# Reading a Nanobody Interface on a HEAT Repeat Protein, One Substitution at a Time

The target is a HEAT repeat domain-containing protein, possibly one domain of a longer chain. HEAT repeats are pairs of helices that stack side by side.

Target sequence: MNGNGNNFSNWEGEAFEEMLFDYLDNGYLENIITFFEHEPEQIKLIPKMLADERLRVKVGAFAIIEELKVKNPVALQEIVPDIIKLLNSKEKNVRGDAAYALEIIGNKEARPALIEALTKEEDPQVKEFIEDALKSIQ

The site lies mostly on helices. Leu55, Val59 and Phe62 offer greasy packing surface. Gly96, Asp97 and Tyr100 lie further along the chain, with Phe129 beyond them. Charged residues, including Glu53, Arg56 and Lys58, are interspersed.

The binder is a nanobody, a single antibody domain. It touches this site mainly through two loops, CDR2 and CDR3, helped by nearby framework residues. Numbering simply runs along each chain, not by an antibody scheme.

Starting binder sequence: EVQLQESGGGLVQAGGSLRLSCAASGSSFSEKDMGWYRQAPGKQREVVAVILSSGYPLYVDSVKGRFTISRDNAKNTVYLQMNSLKPEDTAVYYCNVADYSNGFEGEWGKGTLVTVSS

Here is the predicted structure of the unmutated complex.
Amino acid sequence: MNGNGNNFSNWEGEAFEEMLFDYLDNGYLENIITFFEHEPEQIKLIPKMLADERLRVKVGAFAIIEELKVKNPVALQEIVPDIIKLLNSKEKNVRGDAAYALEIIGNKEARPALIEALTKEEDPQVKEFIEDALKSIQ
Amino acid sequence: EVQLQESGGGLVQAGGSLRLSCAASGSSFSEKDMGWYRQAPGKQREVVAVILSSGYPLYVDSVKGRFTISRDNAKNTVYLQMNSLKPEDTAVYYCNVADYSNGFEGEWGKGTLVTVSS
């Protein structure tokens, strides 16, 4: 989108992402949910939110996923491949969050990746989250 | 409105363990996301862990692998199991609803003091 004269166009890329994540970390989730409703291309940021170290940003990601599951489930499916990539994160919390996000979304196409991740996973808690996702996504 | 009471704090040596409890009343506890927070002397209150209404737990990096948040909806209680405690974990610990619309709303209780000595 050409970025003529609006704040989001002026803050594209890393600076814009950081501002959104700071907003989430300060508890402005409702404003961010409204933003994603009007700018559906921005849902590609959700996998980055899941990988962010700040807990409130991660909680925000799950809340947005739940909202989109109701309001725009087709668009939500577009981020599944990027969430699948997070199953390979070096951070165990990110792998667990990814498994849980895939459980919420419920896309059966994630099953092969979840099965592969389970065979490689060494952390017992992350294994449990992957198993729970596999039980849910039949 | 949720009424919350924290307990289980105390003095413990580094490497030790404590289990905190948060009894909730007067609300639909099972439908709420719940959080544990802490405030060290001279610092801002910070989130430590959140447990979603589904039971899914989330942690800040500084406590991952050492702390476990859990909930018992039948008892309207949230727990924080703290293992491998470090002096930097010393703080007053609070629980509250994890409402993100305007930050964390509602009144904070007195909390429960955790002191970790070297």
């Amino acid at each position: 989108m050409n970025g003529n004269g609006n704040n989001f166009s002026n803050w594209e890329g890393e600076a814009f992402e950081e501002m959104l994540f700071d907003y989430l970390d300060n508890g402005y989730l409702e404003n961010i949910i409204t933003f994603f409703e009007h700018e559906p291309e921005q849902i590609k940021l959700i996998p980055k939110m899941l990988a962010d170290e700040r807990l409130r940003v991660k909680v925000g990601a799950f809340a947005i996923i739940e909202e989109l599951k109701v309001k725009n489930p087709v668009a939500l499916q577009e981020i599944v491949p990027d969430i699948i990539k997070l199953l390979n994160s070096k951070e165990k919390n990110v792998r667990g969050d990814a498994a849980y996000a895939l459980e919420i979304i419920g896309n059966k196409e994630a099953r092969p990746a979840l099965i592969e991740a389970l065979t490689k996973e060494e952390d017992p808690q992350v294994k449990e989250f992957i198993e729970d996702a596999l039980k849910s996504i039949q | 409105e949720v009424q919350l009471q924290e307990s289980g704090g105390g003095l413990v040596q580094a490497g030790g363990s404590l289990r905190l409890s948060c009894a909730a009343s007067g609300s639909s506890f099972s439908e709420k996301d719940m959080g544990w927070y802490r405030q060290a002397p001279g610092k801002q209150r910070e989130v430590v862990a959140v447990i979603l209404s589904s039971g899914y737990p989330l942690y800040v990096d500084s406590v991952k692998g050492r702390f476990t948040i859990s909930r018992d909806n039948a008892k309207n209680t949230v727990y924080l199991q703290m293992n491998s405690l470090k002096p930097e974990d010393t703080a007053v610990y609070y629980c509250n609803v994890a409402d993100y619309s305007n930050g964390f709303e509602g009144e904070w209780g007195k909390g429960t003091l955790v002191t970790v000595s070297s």

Every structure and every binding outcome here is computed, not measured at the bench. Each round changes the running best, and a variant replaces it only if predicted to bind better.

## Round 1: Y56S with V50L

Both positions are in the binder's CDR2. Tyr56 packs on target Phe62, Asp97, Tyr100 and Phe129, and hydrogen-bonds to the Asp97 side chain and to the backbone of Gly96 and Asp97. Val50 packs on target Leu55 and Val59.

So, the Y56S, V50L variant versus the running best: the variant is predicted to bind far weaker. The starting design stays. The model gives no trustworthy pose, so new contacts can't be read. Serine keeps a hydroxyl but has no aromatic ring, which may matter here, though the two substitutions can't be separated.

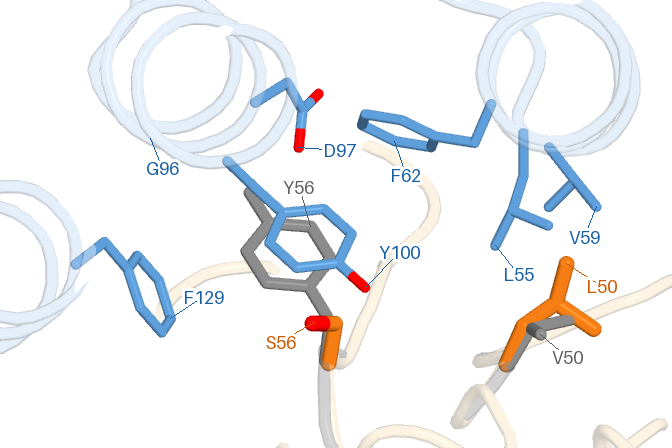
Y56S and V50L, with old side chains in gray, new ones in orange and target residues such as Leu55, Asp97 and Tyr100 in blue, laid onto the earlier design's pose. Dashes in these pictures mark polar contacts in a single prediction; the text counts only contacts that most of the models share.

## Round 2: L58Y with V50Q

Leu58, also in CDR2, packs on target Leu55, Lys58, Val59 and Phe62. Val50 shares the Leu55 and Val59 surface.

For binding to the target, L58Y with V50Q is predicted to be severely harmful, and the starting design remains the running best. Again the modelled complex is too uncertain to show new contacts. Both replacements are more polar than the residues they replace, a plausible mismatch with a greasy patch.

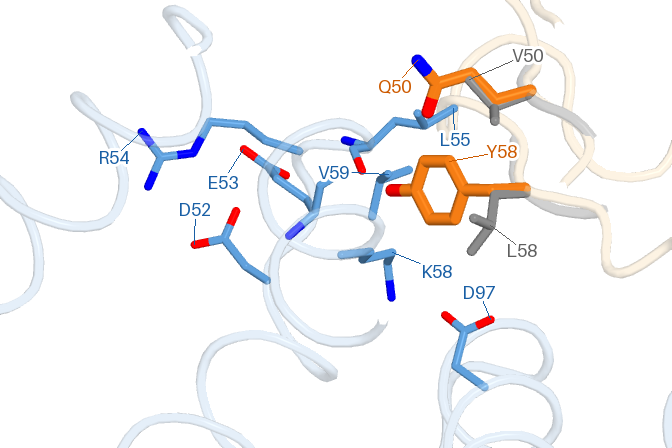
L58Y and V50Q laid onto the earlier design's pose, near target Leu55, Lys58 and Val59.

## Round 3: Y56W with P57W

This round puts tryptophan at two neighboring CDR2 positions. Tyr56 has the packing and hydrogen bonds described in round 1; Pro57 packs on target Phe129.

Flagging Y56W with P57W: probably much looser than the running best, according to the prediction. The starting design stays, and no reliable placement emerges for either tryptophan. Tryptophan is aromatic but lacks tyrosine's hydroxyl, and two large side chains may also crowd the site. The pair doesn't show which matters.

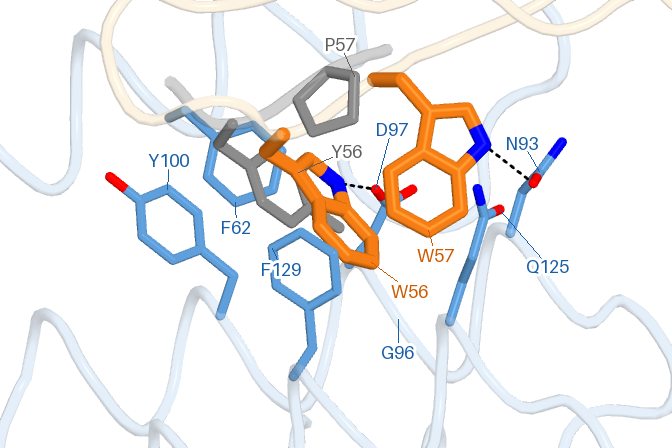
Y56W and P57W near target Asp97, Tyr100 and Phe129.

## Round 4: Y56L

Now Tyr56 changes alone, so any effect belongs to this position. The tyrosine both packs and hydrogen-bonds around target Gly96, Asp97, Tyr100 and Phe129.

Here Y56L lowers predicted binding by a large margin, and the starting design is kept. The pose is again unreliable. Leucine is greasy but can't hydrogen-bond through its side chain, so hydrophobic character alone is probably not enough.

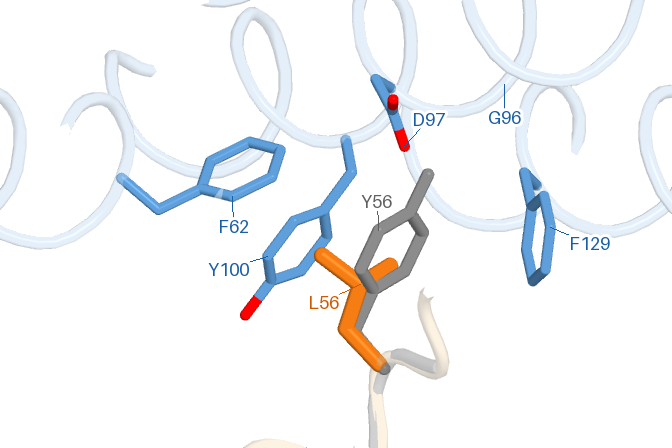
Y56L laid onto the earlier design's pose, near target Phe62, Asp97, Tyr100 and Phe129.

## Round 5: L52F

Leu52 sits in CDR2 and packs on target Tyr100.

So, the L52F variant versus the running best: the variant is predicted to bind tighter. It becomes the new running best. Phe52 packs on target Phe62 as well as Tyr100, and the binder's Tyr56 gains packing on Gly96. The likely reason is that the larger aromatic ring covers more of this aromatic surface.

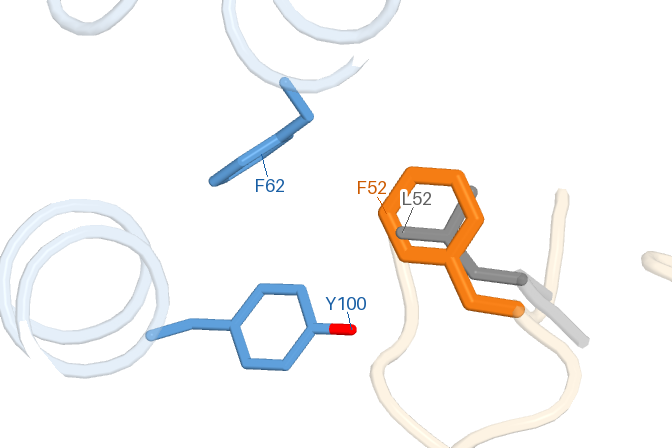
L52F beside target Phe62 and Tyr100.

## Round 6: S101P

Ser101 is in CDR3, near target Gly27 and Glu30 but with only marginal contact.

For binding to the target, S101P is predicted to be inconsequential, so serine stays in the running best. Pro101 does pack on target Leu29. That contact apparently adds little, and the model doesn't show why.

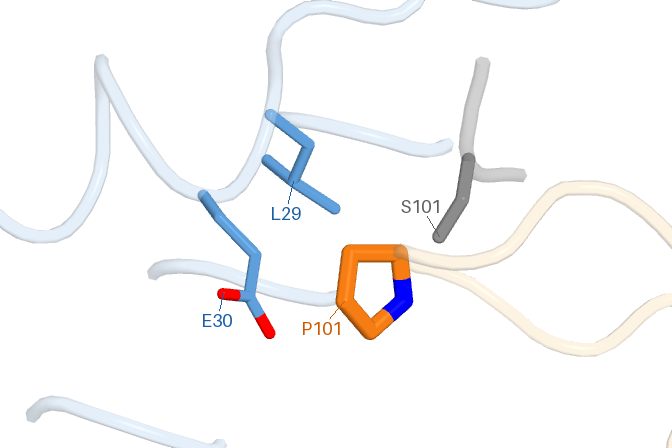
S101P near target Leu29 and Glu30, with the old binder laid onto the new pose.

## Round 7: Y56R

Tyr56 is tested again, this time against a long, positively charged side chain. In the running best, the tyrosine packs on target Phe62, Gly96, Asp97, Tyr100 and Phe129 and keeps its hydrogen bonds to Gly96 and Asp97.

Flagging Y56R: probably far looser than the running best, by the model's estimate. The L52F design remains in place. No dependable pose is found. Arginine could in principle attract the negative Asp97, but it has no aromatic ring, and charge alone doesn't seem to compensate.

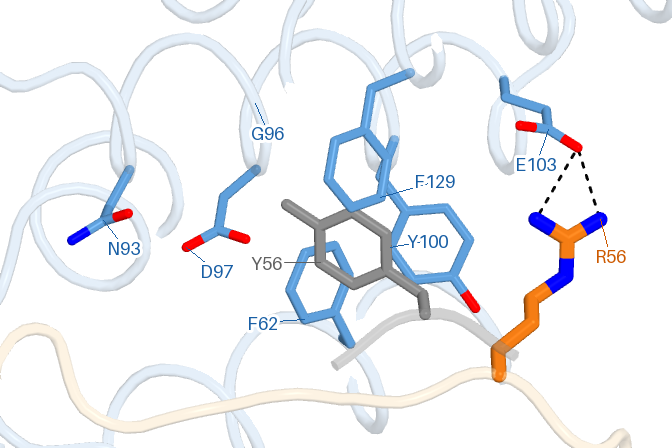
Y56R near target Asp97, Tyr100 and Phe129.

## Round 8: A98L with N102S

Both residues are in CDR3. Ala98 makes no steady contact with the target, while Asn102 only grazes target Asn26 and Gly27.

Here A98L with N102S raises predicted binding, and both substitutions join L52F in the running best. Leu98 comes just within reach of target Val59, while Ser102 has no steady contact. Leucine's added greasy surface near Val59 may help, but the contact is slight and the pair was never split.

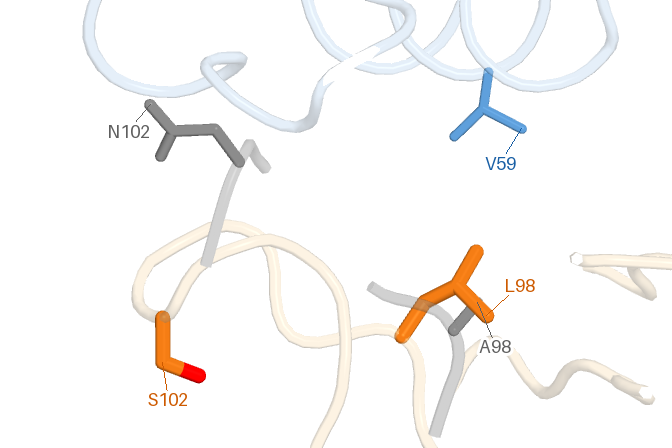
A98L and N102S near target Val59, with the old binder laid onto the new pose.

## Round 9: G103S

Gly103, in CDR3, lies at the edge of contact with target Gly27 and Arg56.

So, the G103S variant versus the running best: they are predicted to bind about the same. Glycine is kept. Ser103 has no steady contact, and the binder's Val50 and Phe52 lose their packing on target Val59. Those losses would suggest weaker binding, so the contacts don't explain the result.

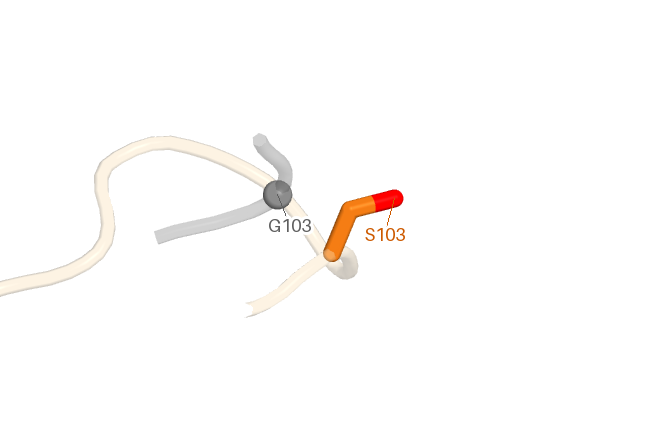
G103S, with the old binder laid onto the new pose and no target residue close enough to be drawn.

## Round 10: F52T with F104L

Phe52, in CDR2, packs on target Val59, Phe62 and Tyr100. Phe104, in CDR3, packs on target Leu29, Arg56 and Val59.

For binding to the target, F52T with F104L is predicted to be strongly harmful. The running best doesn't change, and the variant's pose can't be trusted. Threonine is smaller and more polar than phenylalanine, a likely handicap at position 52, but F104L could contribute too.

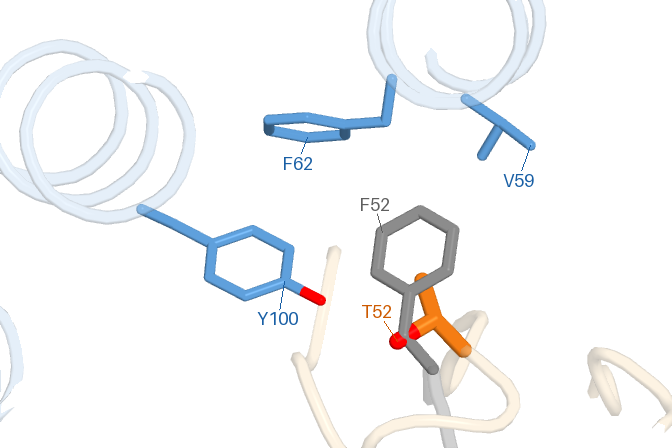
F52T near target Val59, Phe62 and Tyr100.

## Round 11: F52H with L98M

Phe52 has the packing just described; Leu98 lightly touches target Val59.

Flagging F52H with L98M: probably far looser than the running best, as modelled. Phe52 and Leu98 are retained. The interface can't be placed with confidence. Histidine is aromatic but more polar than phenylalanine, which may suit this greasy surface poorly. The effect of L98M remains unknown.

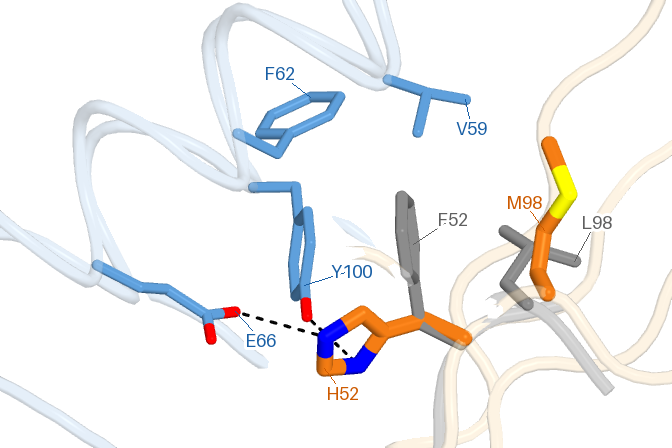
F52H and L98M near target Val59, Phe62 and Tyr100.

## Round 12: Y56N

Asparagine replaces Tyr56, which packs on target Gly96, Asp97, Tyr100 and Phe129 and hydrogen-bonds to Gly96 and Asp97.

Here Y56N lowers predicted binding sharply, and tyrosine stays. The binder shifts on the target: Asn56 hydrogen-bonds to Glu66 and packs on Ile104. Ser54 swaps its hydrogen bond to target Tyr100 for one to Glu66, and Phe52 trades packing on Tyr100 for Ala63. The binder's Pro57 backbone now hydrogen-bonds to Tyr100, but Val50 loses Leu55. Asparagine can hydrogen-bond but has no ring, which may be why the original arrangement isn't held.

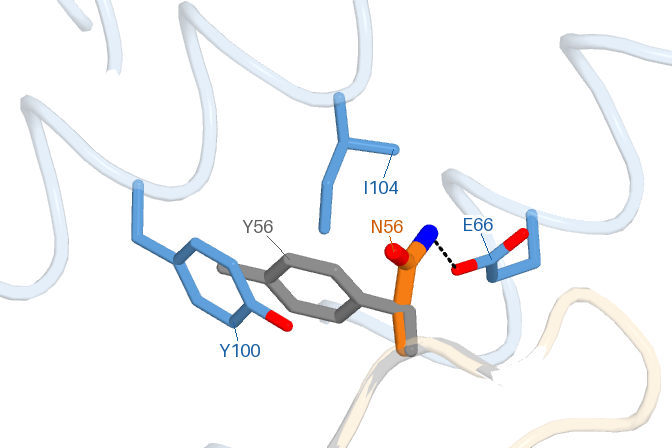
Y56N near target Glu66, Tyr100 and Ile104, with the old binder laid onto the new pose.

## Round 13: S101P with F104L

Two substitutions seen earlier now appear together in CDR3. Ser101 sits loosely near target Glu30; Phe104 packs on Leu29, Arg56 and Val59.

So, the S101P, F104L variant versus the running best: they are predicted to bind about equally well. Neither substitution is adopted. Pro101 packs on target Leu29, Leu104 has no steady contact, and the binder's Leu98 now packs on Val59. These gains may offset the loss of Phe104's packing.

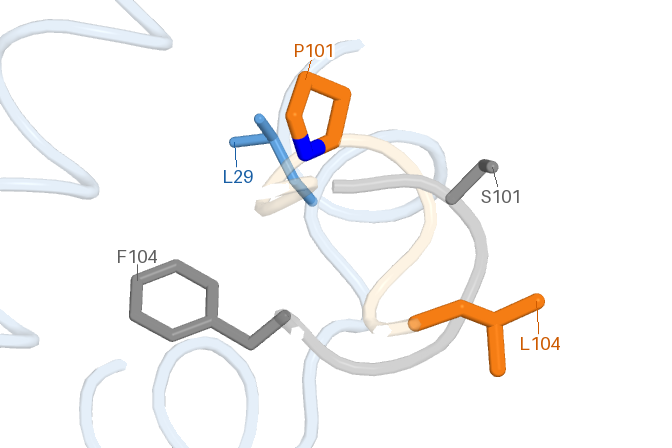
S101P and F104L near target Leu29, with the old binder laid onto the new pose.

## Round 14: Y56K

Lysine now takes the place of Tyr56 and its mix of packing and hydrogen bonds.

For binding to the target, Y56K is predicted to be severely harmful, so Tyr56 remains. Lys56 still packs on target Tyr100 and Phe129, but the hydrogen bonds to Gly96 and Asp97 are gone, and the binder's Leu58 loses packing on target Lys58. Partial packing without the ring or its hydrogen bonds is probably insufficient.

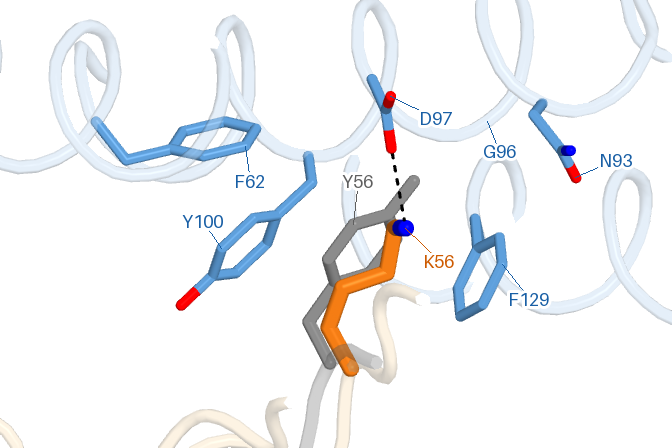
Y56K near target Asp97, Tyr100 and Phe129.

## Round 15: P57V

Pro57 is changed alone here. It packs on target Phe129.

Flagging P57V: probably looser than the running best, the prediction suggests, and proline is kept. Val57 has no steady contact. Nearby, Ser54 loses packing on target Tyr100, while Tyr56 gives up packing on Gly96 and Asp97 and gains Phe62. Valine is greasy too, so the lost contacts are a better clue than polarity.

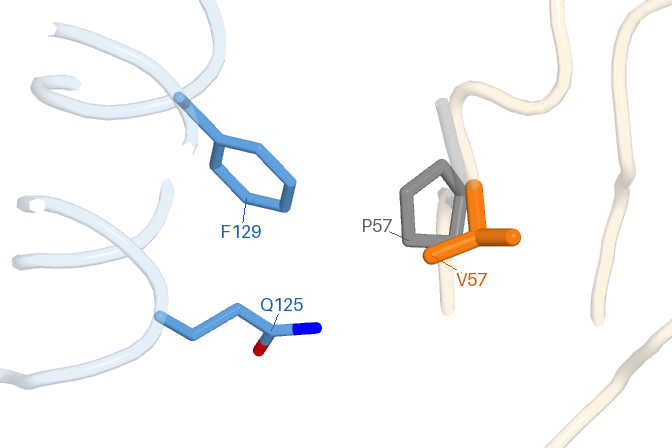
P57V near target Gln125 and Phe129.

## Round 16: F52W with Y59I

Phe52 packs on target Val59, Phe62 and Tyr100. Tyr59, also in CDR2, only skims target Leu55.

Here F52W with Y59I lowers predicted binding, and the running best stands. Trp52 packs on the same three residues, and Ile59 still only skims Leu55. The listed contacts therefore don't explain the drop, nor which substitution causes it.

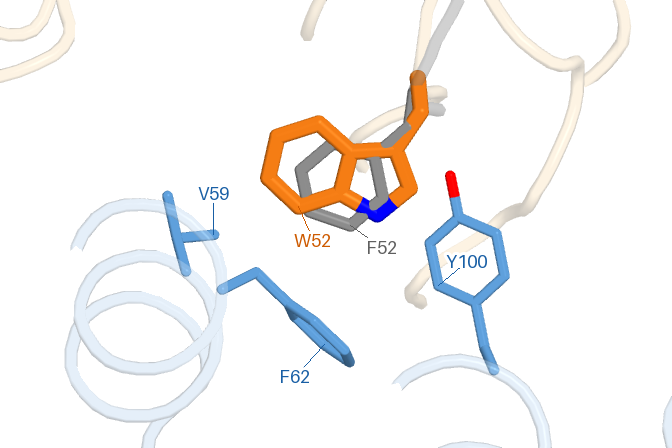
F52W near target Val59, Phe62 and Tyr100.

## Round 17: L58N with E105D

Leu58 packs on target Leu55, Lys58, Val59 and Phe62. Glu105, in CDR3, forms a salt bridge with target Arg56.

So, the L58N, E105D variant versus the running best: the variant is predicted to bind far weaker, and neither substitution is kept. Asn58 hydrogen-bonds to target Lys58 and Asp97 but packs only on Leu55. Asp105 has no steady contact. Tyr56 gains packing on Phe62 and Leu98 on Val59, evidently too little to compensate. Lost greasy packing and a lost salt bridge are both plausible causes.

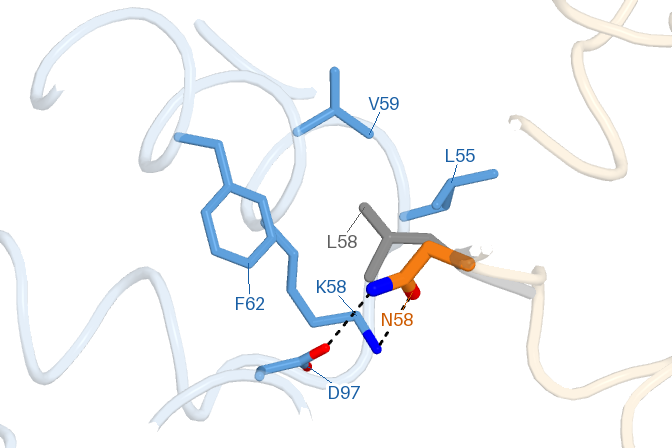
L58N near target Leu55, Lys58, Val59 and Asp97.

## Round 18: L58R with F104D

Leu58 again has its four-residue packing surface, and Phe104 packs on target Leu29, Arg56 and Val59.

For binding to the target, L58R with F104D is predicted to be strongly harmful. The running best is unchanged, and the variant has no reliable pose. Placing charge at two greasy contacts is a likely problem, though their separate shares are unknown.

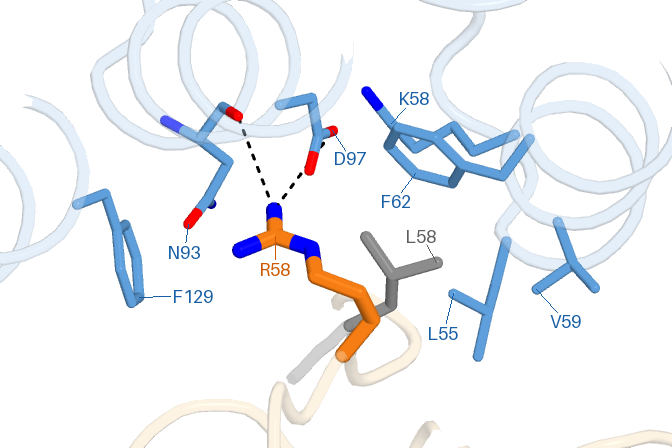
L58R near target Leu55, Lys58, Val59 and Phe62.

## The final design

The best design is the one reached in round 8, carrying L52F, A98L and N102S. It is predicted to bind far better than the starting design.

Final binder sequence: EVQLQESGGGLVQAGGSLRLSCAASGSSFSEKDMGWYRQAPGKQREVVAVIFSSGYPLYVDSVKGRFTISRDNAKNTVYLQMNSLKPEDTAVYYCNVLDYSSGFEGEWGKGTLVTVSS

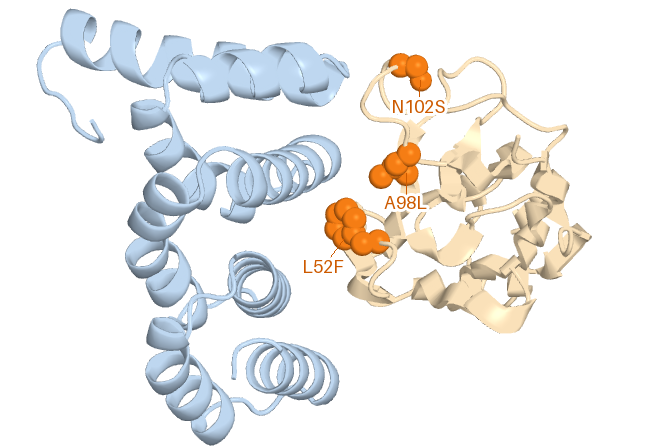
The whole final complex, with the target in pale blue, the binder in pale orange and the side chains that differ from the start as orange spheres.

## What this target wants from a binder

The predictions favor a CDR2 that combines greasy packing with a few well-placed hydrogen bonds. Position 56 is the clearest case: tyrosine packs and hydrogen-bonds around target Gly96, Asp97, Tyr100 and Phe129. Leucine, arginine, asparagine and lysine each do far worse alone, and serine and tryptophan fail in pairs.

Position 52 favors phenylalanine, which improves on leucine against target Phe62 and Tyr100. Threonine, histidine and tryptophan all fare worse, but always alongside another change. Position 58 appears to want leucine over target Leu55, Val59 and Phe62. Its polar or charged replacements all do poorly, again only in pairs. Proline suits position 57 better than valine.

CDR3 looks more forgiving in places. Proline at 101 and serine at 103 change little, and leucine at 104 is tolerated alongside S101P. Leu98 and Ser102 help as a pair, with individual credit unsettled. Glu105 pairs with target Arg56 and seems worth keeping, though it was never tested alone.

Above all, the predictions advise against giving up Tyr56, and against trading greasy CDR2 contacts for polar or charged ones. One possible weakness remains untested: the binder's Asp61 sits close to target Glu53, where like charges should repel.